# Shaping a nanobody against a HicA toxin

A histidine flanked by lysines is the most distinctive residue of this site, a patch of strands, loop and helix on a HicA-family addiction module toxin from Caldithrix sp. RBG_13_44_9. The binder is a 119-residue nanobody. All structures here, and all verdicts on whether a mutation helps, harms or leaves binding alone, come from computation rather than experiment.

Target sequence: MSGRATIDLKVVRKKLRKLGFEEFKGAKHEKWKHPDGRIVMLSRGNQDVGPTLLKSICSQAIIDVHTFLKT

Starting nanobody: QVQLAETGGGLVQPGGARTLSCAASESIASLYSMGWYRQAPGKPRELVAEIDKDGSANYGDSLKGRFTISRDNAANTVNLQMNNLAPEDTALYYCNAILQRSGIYREYWGQGTQVTVSS

Predicted structure:
């Protein structure tokens, strides 16, 4: 069953910041922007991030899931 | 690659109005969103307005309802109507677009157009 880890969205935000993304305040959707033009779009709220959403976040950040989790 | 070209900047008197336009090299209907940002000397770049694919607009907190963003699909432009301009609106105004393809978002900027509000 639950070999599928979930991650607190707050932890995801911390990892994005470590990777050089900055939150863009005031936007309709939660946007995290990197100086090289990459953008990660997040749902608002403090919900746990499951495997599907984690894969989507990593795709947007152009980073593999393993590396993202070690960040 | 999305190229953006701003027009409509210039000198304007306090209380005046001005429309900025941004032409895009791709159909604006295919972009995730487009918007306007501005940067005054010594200040960080700030959101002025953005409009997404479904036509929903979002505005920066400091604009006091004086600005309106709209799309013109026939002209393939996104326009910013600015009313009751004041000296604090003096800034370099940038067009911004976000393209989404295959789950990846990319941000593009224009070169900017100067709006100067002076006596």
């Amino acid at each position: 069953m639950s070999g599928r880890a979930t991650i607190d969205l707050k932890v995801v935000r911390k990892k994005l910041r470590k990777l050089g993304f900055e939150e863009f305040k005031g936007a309709k959707h939660e946007k995290w922007k990197h100086p090289d033009g990459r953008i990660v779009m997040l749902s608002r709220g403090n919900q746990d991030v499951g495997p599907t959403l984690l894969k989507s976040i990593c795709s947007q950040a152009i980073i593999d899931v393993h590396t993202f989790l070690k960040t | 690659q999305v190229q953006l070209a701003e027009t409509g900047g210039g000198l304007v008197q306090p209380g005046g109005a001005r429309t900025l336009s941004c032409a895009a090299s791709e159909s604006i209907a295919s972009l995730y969103s487009m918007g306007w940002y501005r940067q005054a000397p010594g200040k960080p770049r700030e959101l002025v307005a953005e409009i997404d694919k479904d036509g929903s607009a979002n505005y920066g907190d400091s604009l006091k309802g004086r600005f309106t963003i709209s799309r013109d699909n026939a002209a393939n432009t996104v326009n910013l109507q600015m009313n009751n301009l004041a000296p604090e609106d003096t800034a370099l105004y940038y067009c911004n677009a976000i393209l989404q393809r295959s789950g990846i978002y990319r941000e593009y900027w224009g070169q900017g157009t100067q709006v100067t509000v002076s006596s």

Residues are numbered sequentially along each chain, not by an antibody scheme. Mutations are always in the nanobody, and residues of the toxin are marked "target". Each variant is built on, and compared with, the best design so far, called the current lead.

## 1. Y32→F

This CDR1 mutation removes a tyrosine's hydroxyl. The starting design has no reliable pose, so Y32 has no contacts to assign. The variant ranks better and becomes the current lead. F32 rests against target H29 and M41, and a plain aromatic ring may suit them because it brings no hydroxyl to bury.

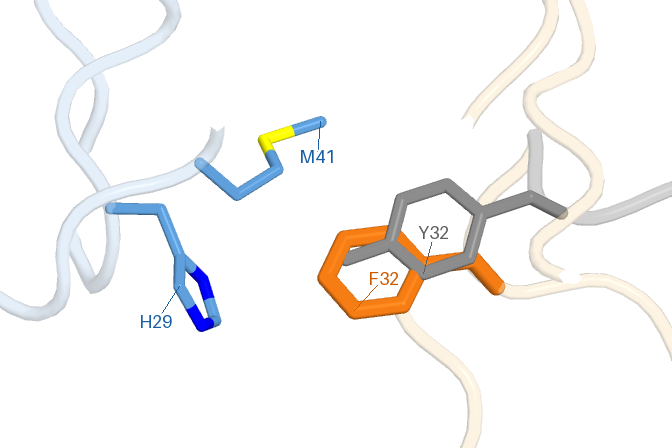
Y32→F beside target H29 and M41, with the old side chain gray, the new one orange and target residues blue. Here and below, any dashes link polar atoms that lie close in one sampled model; the text follows the consensus of the predictions, so the two can differ.

## 2. D52→E

In CDR2, D52 forms a salt bridge with target K28. Lengthening it by one methylene improves predicted binding, and E52 is carried forward. The glutamate lies along target A27 and K28 and hydrogen-bonds to target H29 and the K28 backbone. Framework Y37 also gains a hydrogen bond to target K31. The extra reach seems to trade a flexible charge pair for a closer fit to the loop itself.

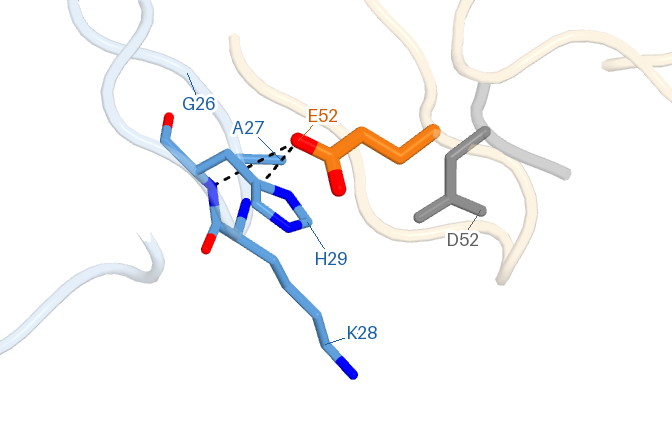
D52→E with target G26, A27, K28 and H29.

## 3. R106→G

R106, in CDR3, only grazes target I39. Removing its side chain leaves predicted binding essentially unchanged, so the lead keeps arginine. G106 is similarly marginal, and E52 adds a hydrogen bond to the target A27 backbone. The arginine apparently contributes little.

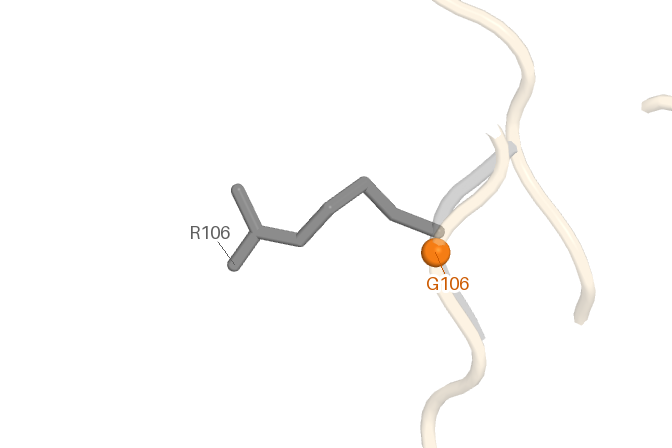
R106→G, with no target residue close enough to be drawn.

## 4. I104→N

The CDR3 residue I104 makes light contact with target S59 and Q60. With a polar asparagine there, the variant ranks worse and is set aside. N104 brushes the same residues, so the contacts do not explain the loss.

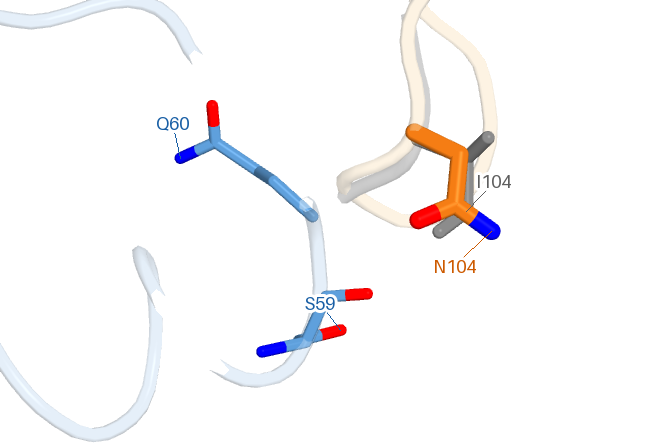
I104→N near target S59 and Q60.

## 5. S56→P

S56 sits in CDR2 against target K28. Proline here is expected to reduce affinity and is not kept. It has little contact with that lysine, and although E107 gains packing against target I39, both the D54 salt bridge to target K28 and the Y37 hydrogen bond to target K31 disappear. Proline's constrained backbone may distort CDR2.

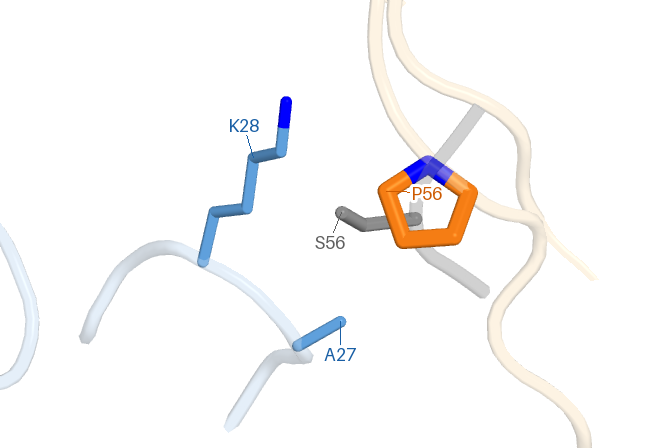
S56→P near target A27 and K28.

## 6. Y105→N

Y105 spreads its ring from CDR3 across target I39, M41 and Q60. The much smaller asparagine is predicted to stabilize the complex, and this variant becomes the current lead.

N105 still touches target I39, and it now hydrogen-bonds to that residue's backbone and to target Q60. Nearby, the G103 backbone gains hydrogen bonds to target S59 and the Q60 backbone, while E107 settles against target I39. A short amide probably lets CDR3 approach closely enough to pair with polar groups that the ring kept out of reach.

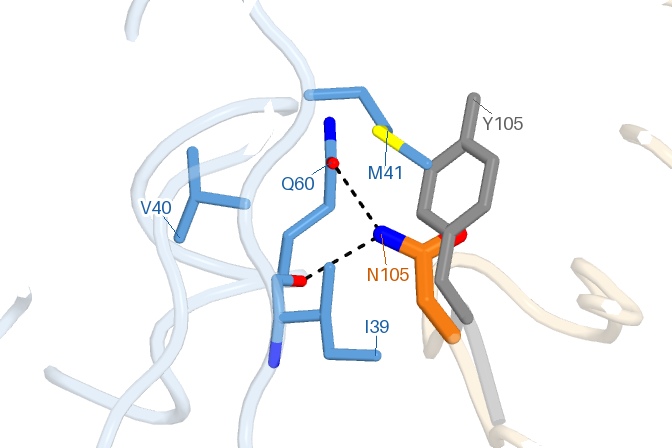
Y105→N with target I39, V40, M41 and Q60.

## 7. E52→D

In the current lead, E52 lies along target A27, K28 and H29, hydrogen-bonding to H29 and to the K28 and H29 backbone. Returning to aspartate ranks far worse, and glutamate stays. D52 offers only the salt bridge to target K28. Since the charge is the same, reach is the likely difference.

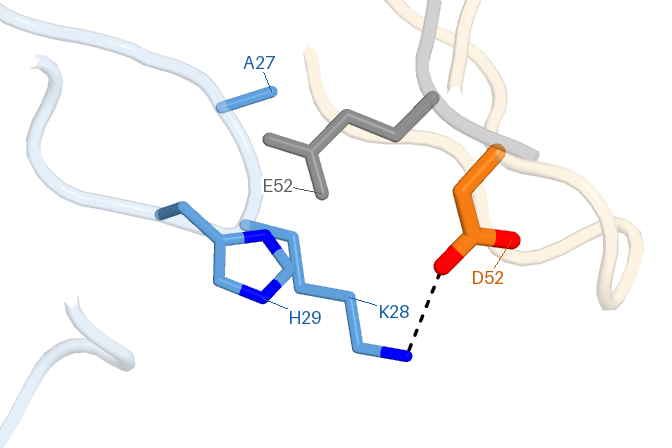
E52→D with target A27, K28 and H29.

## 8. E52→W

This mutation replaces the same glutamate, bonded to the target loop, with a large aromatic. Predicted binding is sharply reduced, and the lead stands.

W52 contacts target H29, K31 and M41, and D54 picks up a hydrogen bond to target H29. However, the glutamate's bonds are gone, as are F32's contact with target H29, E50's bond to the target A27 backbone and D54's salt bridge to target K28. The indole appears to crowd its neighbors without replacing the carboxylate's bonding.

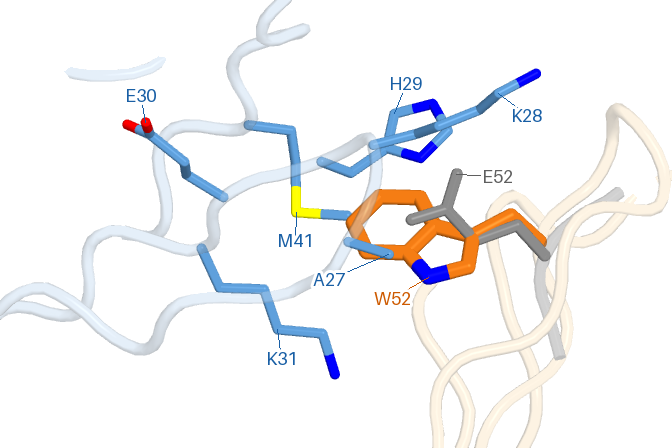
E52→W with target A27 through K31 and M41.

## 9. E107→D

E107, in CDR3, forms a salt bridge with target K33 and leans on target I39. Shortening it is predicted to destabilize the complex severely, so the mutation is dropped.

D107 retains both contacts, but the pose shifts. E52 loses its hold on target A27 and the K28 and H29 backbone, pairing with the K28 charge instead. New contacts, E50 with target A27 and I104 with target I62, do not compensate. Keeping the salt bridge with a shorter side chain may pull the whole nanobody out of register.

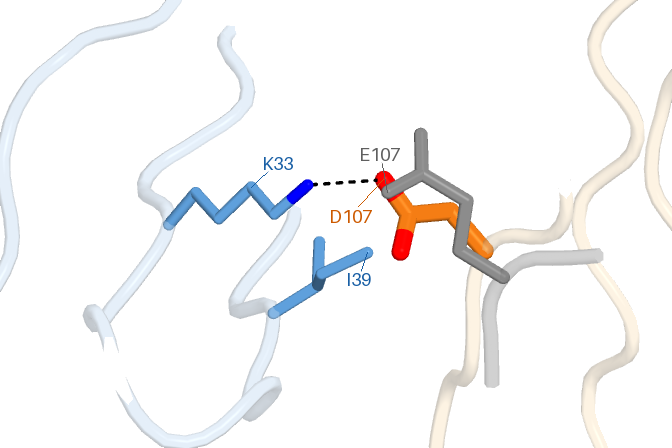
E107→D with target K33 and I39.

## 10. D54→V

D54 provides CDR2's salt bridge to target K28. The valine variant ranks far worse and is discarded. V54 hardly reaches the lysine, and hydrogen bonds are lost from E52 to the target H29 backbone and from G103 to target S59. The charge pair probably helps steady the wider interface.

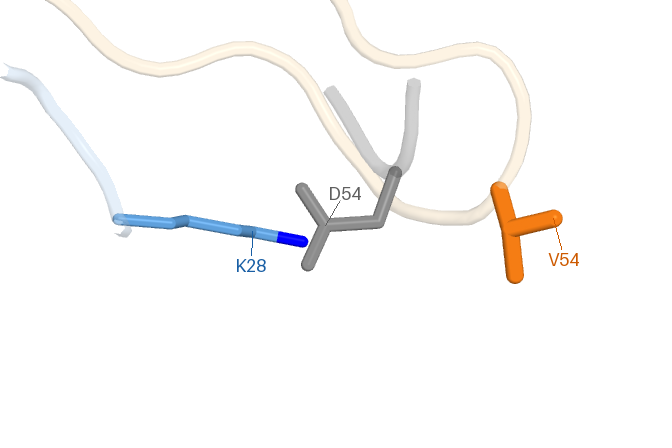
D54→V beside target K28.

## 11. S33→T

S33, in CDR1, has no consistent contact with the target. Adding a methyl group is expected to enhance affinity, and T33 joins the current lead. It just reaches target M41, while E50 loses its bond to the target A27 backbone and I98 its contact with target M41. These changes do not account for the gain, though a β-branched residue might steady the local backbone.

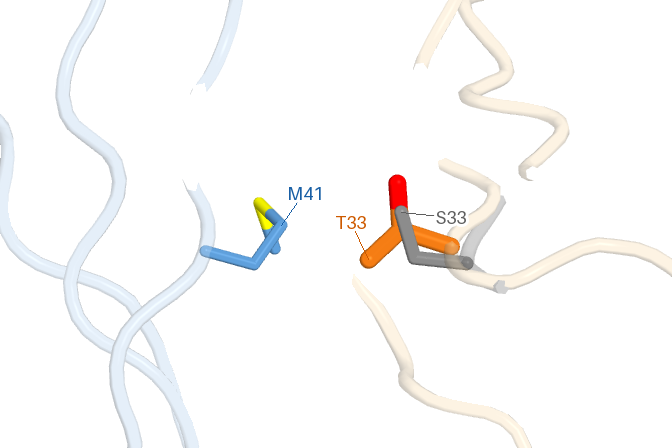
S33→T near target M41.

## 12. N105→Q

N105 touches target I39 and hydrogen-bonds to its backbone and to target Q60. Extending the amide by one methylene greatly reduces predicted binding, so asparagine remains.

Q105 contacts target I39, M41 and Q60 and keeps a bond to Q60, while D54 and S56 press closer to target K28. Yet the bond to the target I39 backbone is lost, along with the backbone pairing between G103 and target Q60. The longer side chain likely props CDR3 away from the surface.

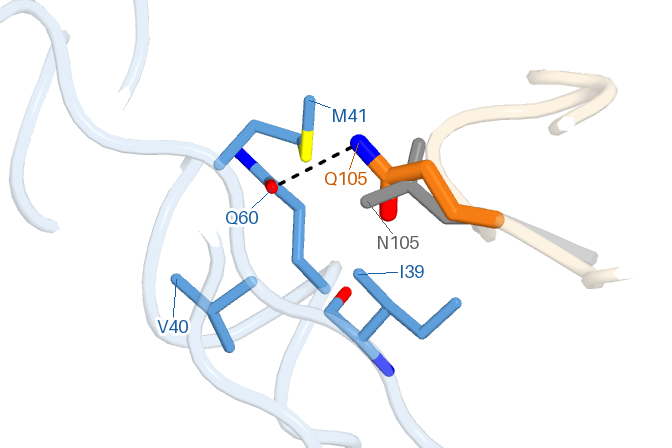
N105→Q with target I39, V40, M41 and Q60.

## 13. S56→D

In the current lead, S56 only skims target A27 and K28. An aspartate ranks about the same, and serine is retained. D56 makes the same faint contacts and no salt bridge. Together with the proline result, this suggests that backbone freedom matters more here than charge.

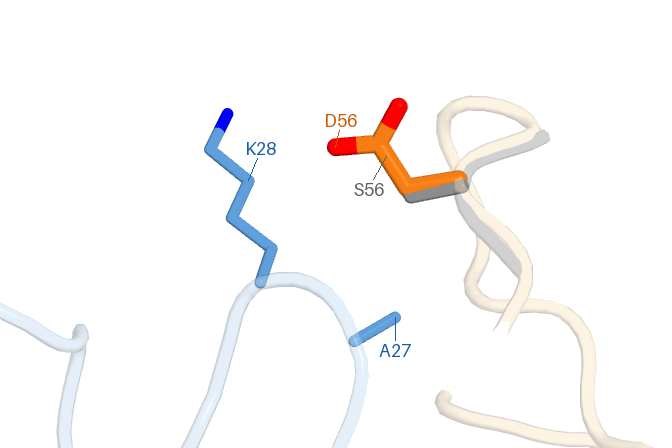
S56→D near target A27 and K28.

## 14. E50→Y

E50, in CDR2, forms a salt bridge with target K31. Tyrosine is expected to reduce affinity drastically and is not adopted. The variant has no dependable pose, so its contacts cannot be read. Lost charge, added bulk or both could be responsible.

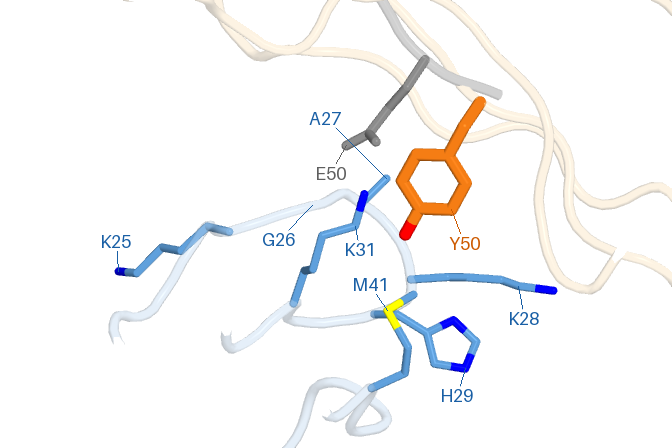
E50→Y with target K25 through H29, K31 and M41.

## 15. E107→V

Here a small hydrophobic residue replaces the glutamate that pairs with target K33 and rests on target I39. The variant ranks far worse, leaving the lead as it is. No trustworthy pose emerges. Valine is short and uncharged, so it presumably cannot tether the lysine.

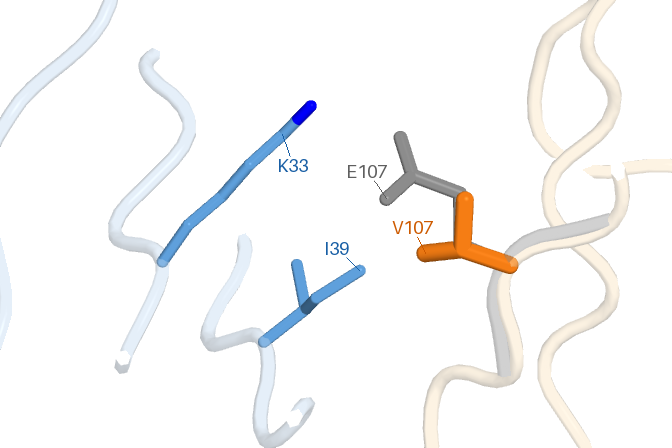
E107→V laid onto the earlier design's pose, with target K33 and I39.

## 16. E107→Y

The same glutamate, with its contacts to target K33 and I39, now gives way to an aromatic ring. Predicted binding falls steeply, and E107 stays.

Y107 touches target K33, H34, G37, R38 and I39 and hydrogen-bonds to the H34 and G37 backbone. Framework Y37 gains contacts with target F24 and K25, and L47 with target G26. But the salt bridge is gone, and E52 again loses its grip on target A27 and the K28 and H29 backbone. A broader footprint seems a poor trade for these specific interactions.

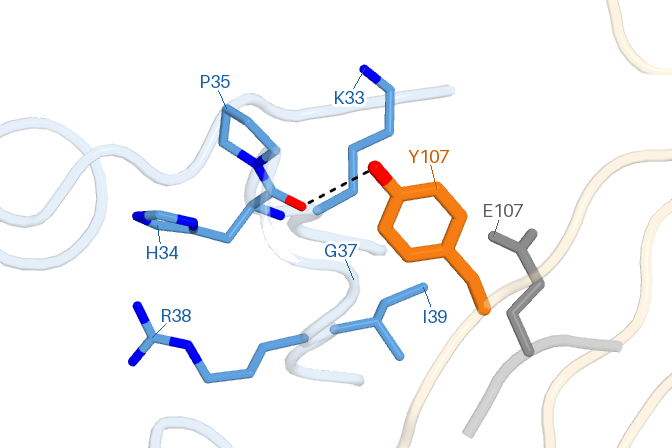
E107→Y with target K33, H34, P35, G37, R38 and I39.

## 17. N105→H

An imidazole replaces the amide that bonds to target Q60 and the target I39 backbone. This is predicted to destabilize the complex, and the lead is unchanged. Like glutamine, H105 contacts target I39, M41 and Q60 and bonds to Q60, while S56 moves against target K28. Again, the bond to the target I39 backbone and G103's backbone pairing with target Q60 are missing. Tyrosine, glutamine and histidine all appear too large for that arrangement.

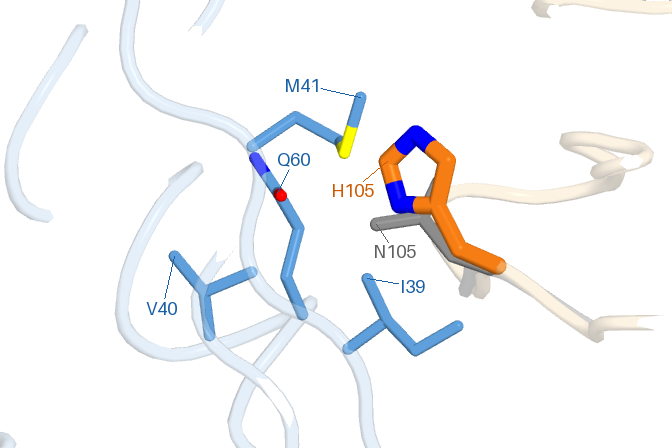
N105→H with target I39, V40, M41 and Q60.

## The resulting design

The best design overall is variant 11, carrying Y32→F/S33→T/D52→E/Y105→N. It ranks far better than the start, and its interface is predicted with confidence.

Final sequence: QVQLAETGGGLVQPGGARTLSCAASESIASLFTMGWYRQAPGKPRELVAEIEKDGSANYGDSLKGRFTISRDNAANTVNLQMNNLAPEDTALYYCNAILQRSGINREYWGQGTQVTVSS

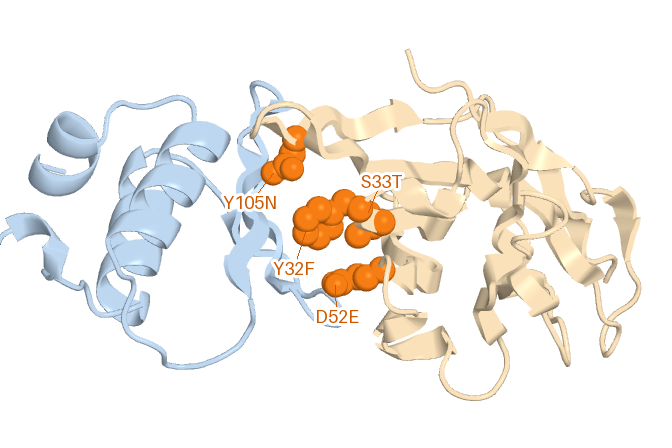
The final complex, with the target pale blue, the nanobody pale orange and side chains that differ from the start as orange spheres.

## What this target wants

The predictions favor acidic side chains facing the target's lysines: D54 for target K28, E50 for target K31 and E107 for target K33. Length matters as well as charge. Glutamate beats aspartate at binder position 107, and also at 52, where it bonds to target H29 and the backbone from A27 to H29.

Binder position 105 favors a short amide that bonds to target Q60 and the I39 backbone, leaving G103 room to meet target S59 and Q60. Phenylalanine at 32 suits target H29 and M41. Threonine at 33 and isoleucine at 104 are preferred for less clear reasons. Three untested binder residues complete the modelled interface: Y37 bonds to target K31, N58 follows target K25 to A27, and I98 rests against target I39.

Binder position 106 tolerates glycine, and 56 tolerates aspartate. The predictions argue against proline at 56, anything larger than asparagine at 105, and hydrophobic or aromatic replacements for the interface acids, even when these touch more of the target.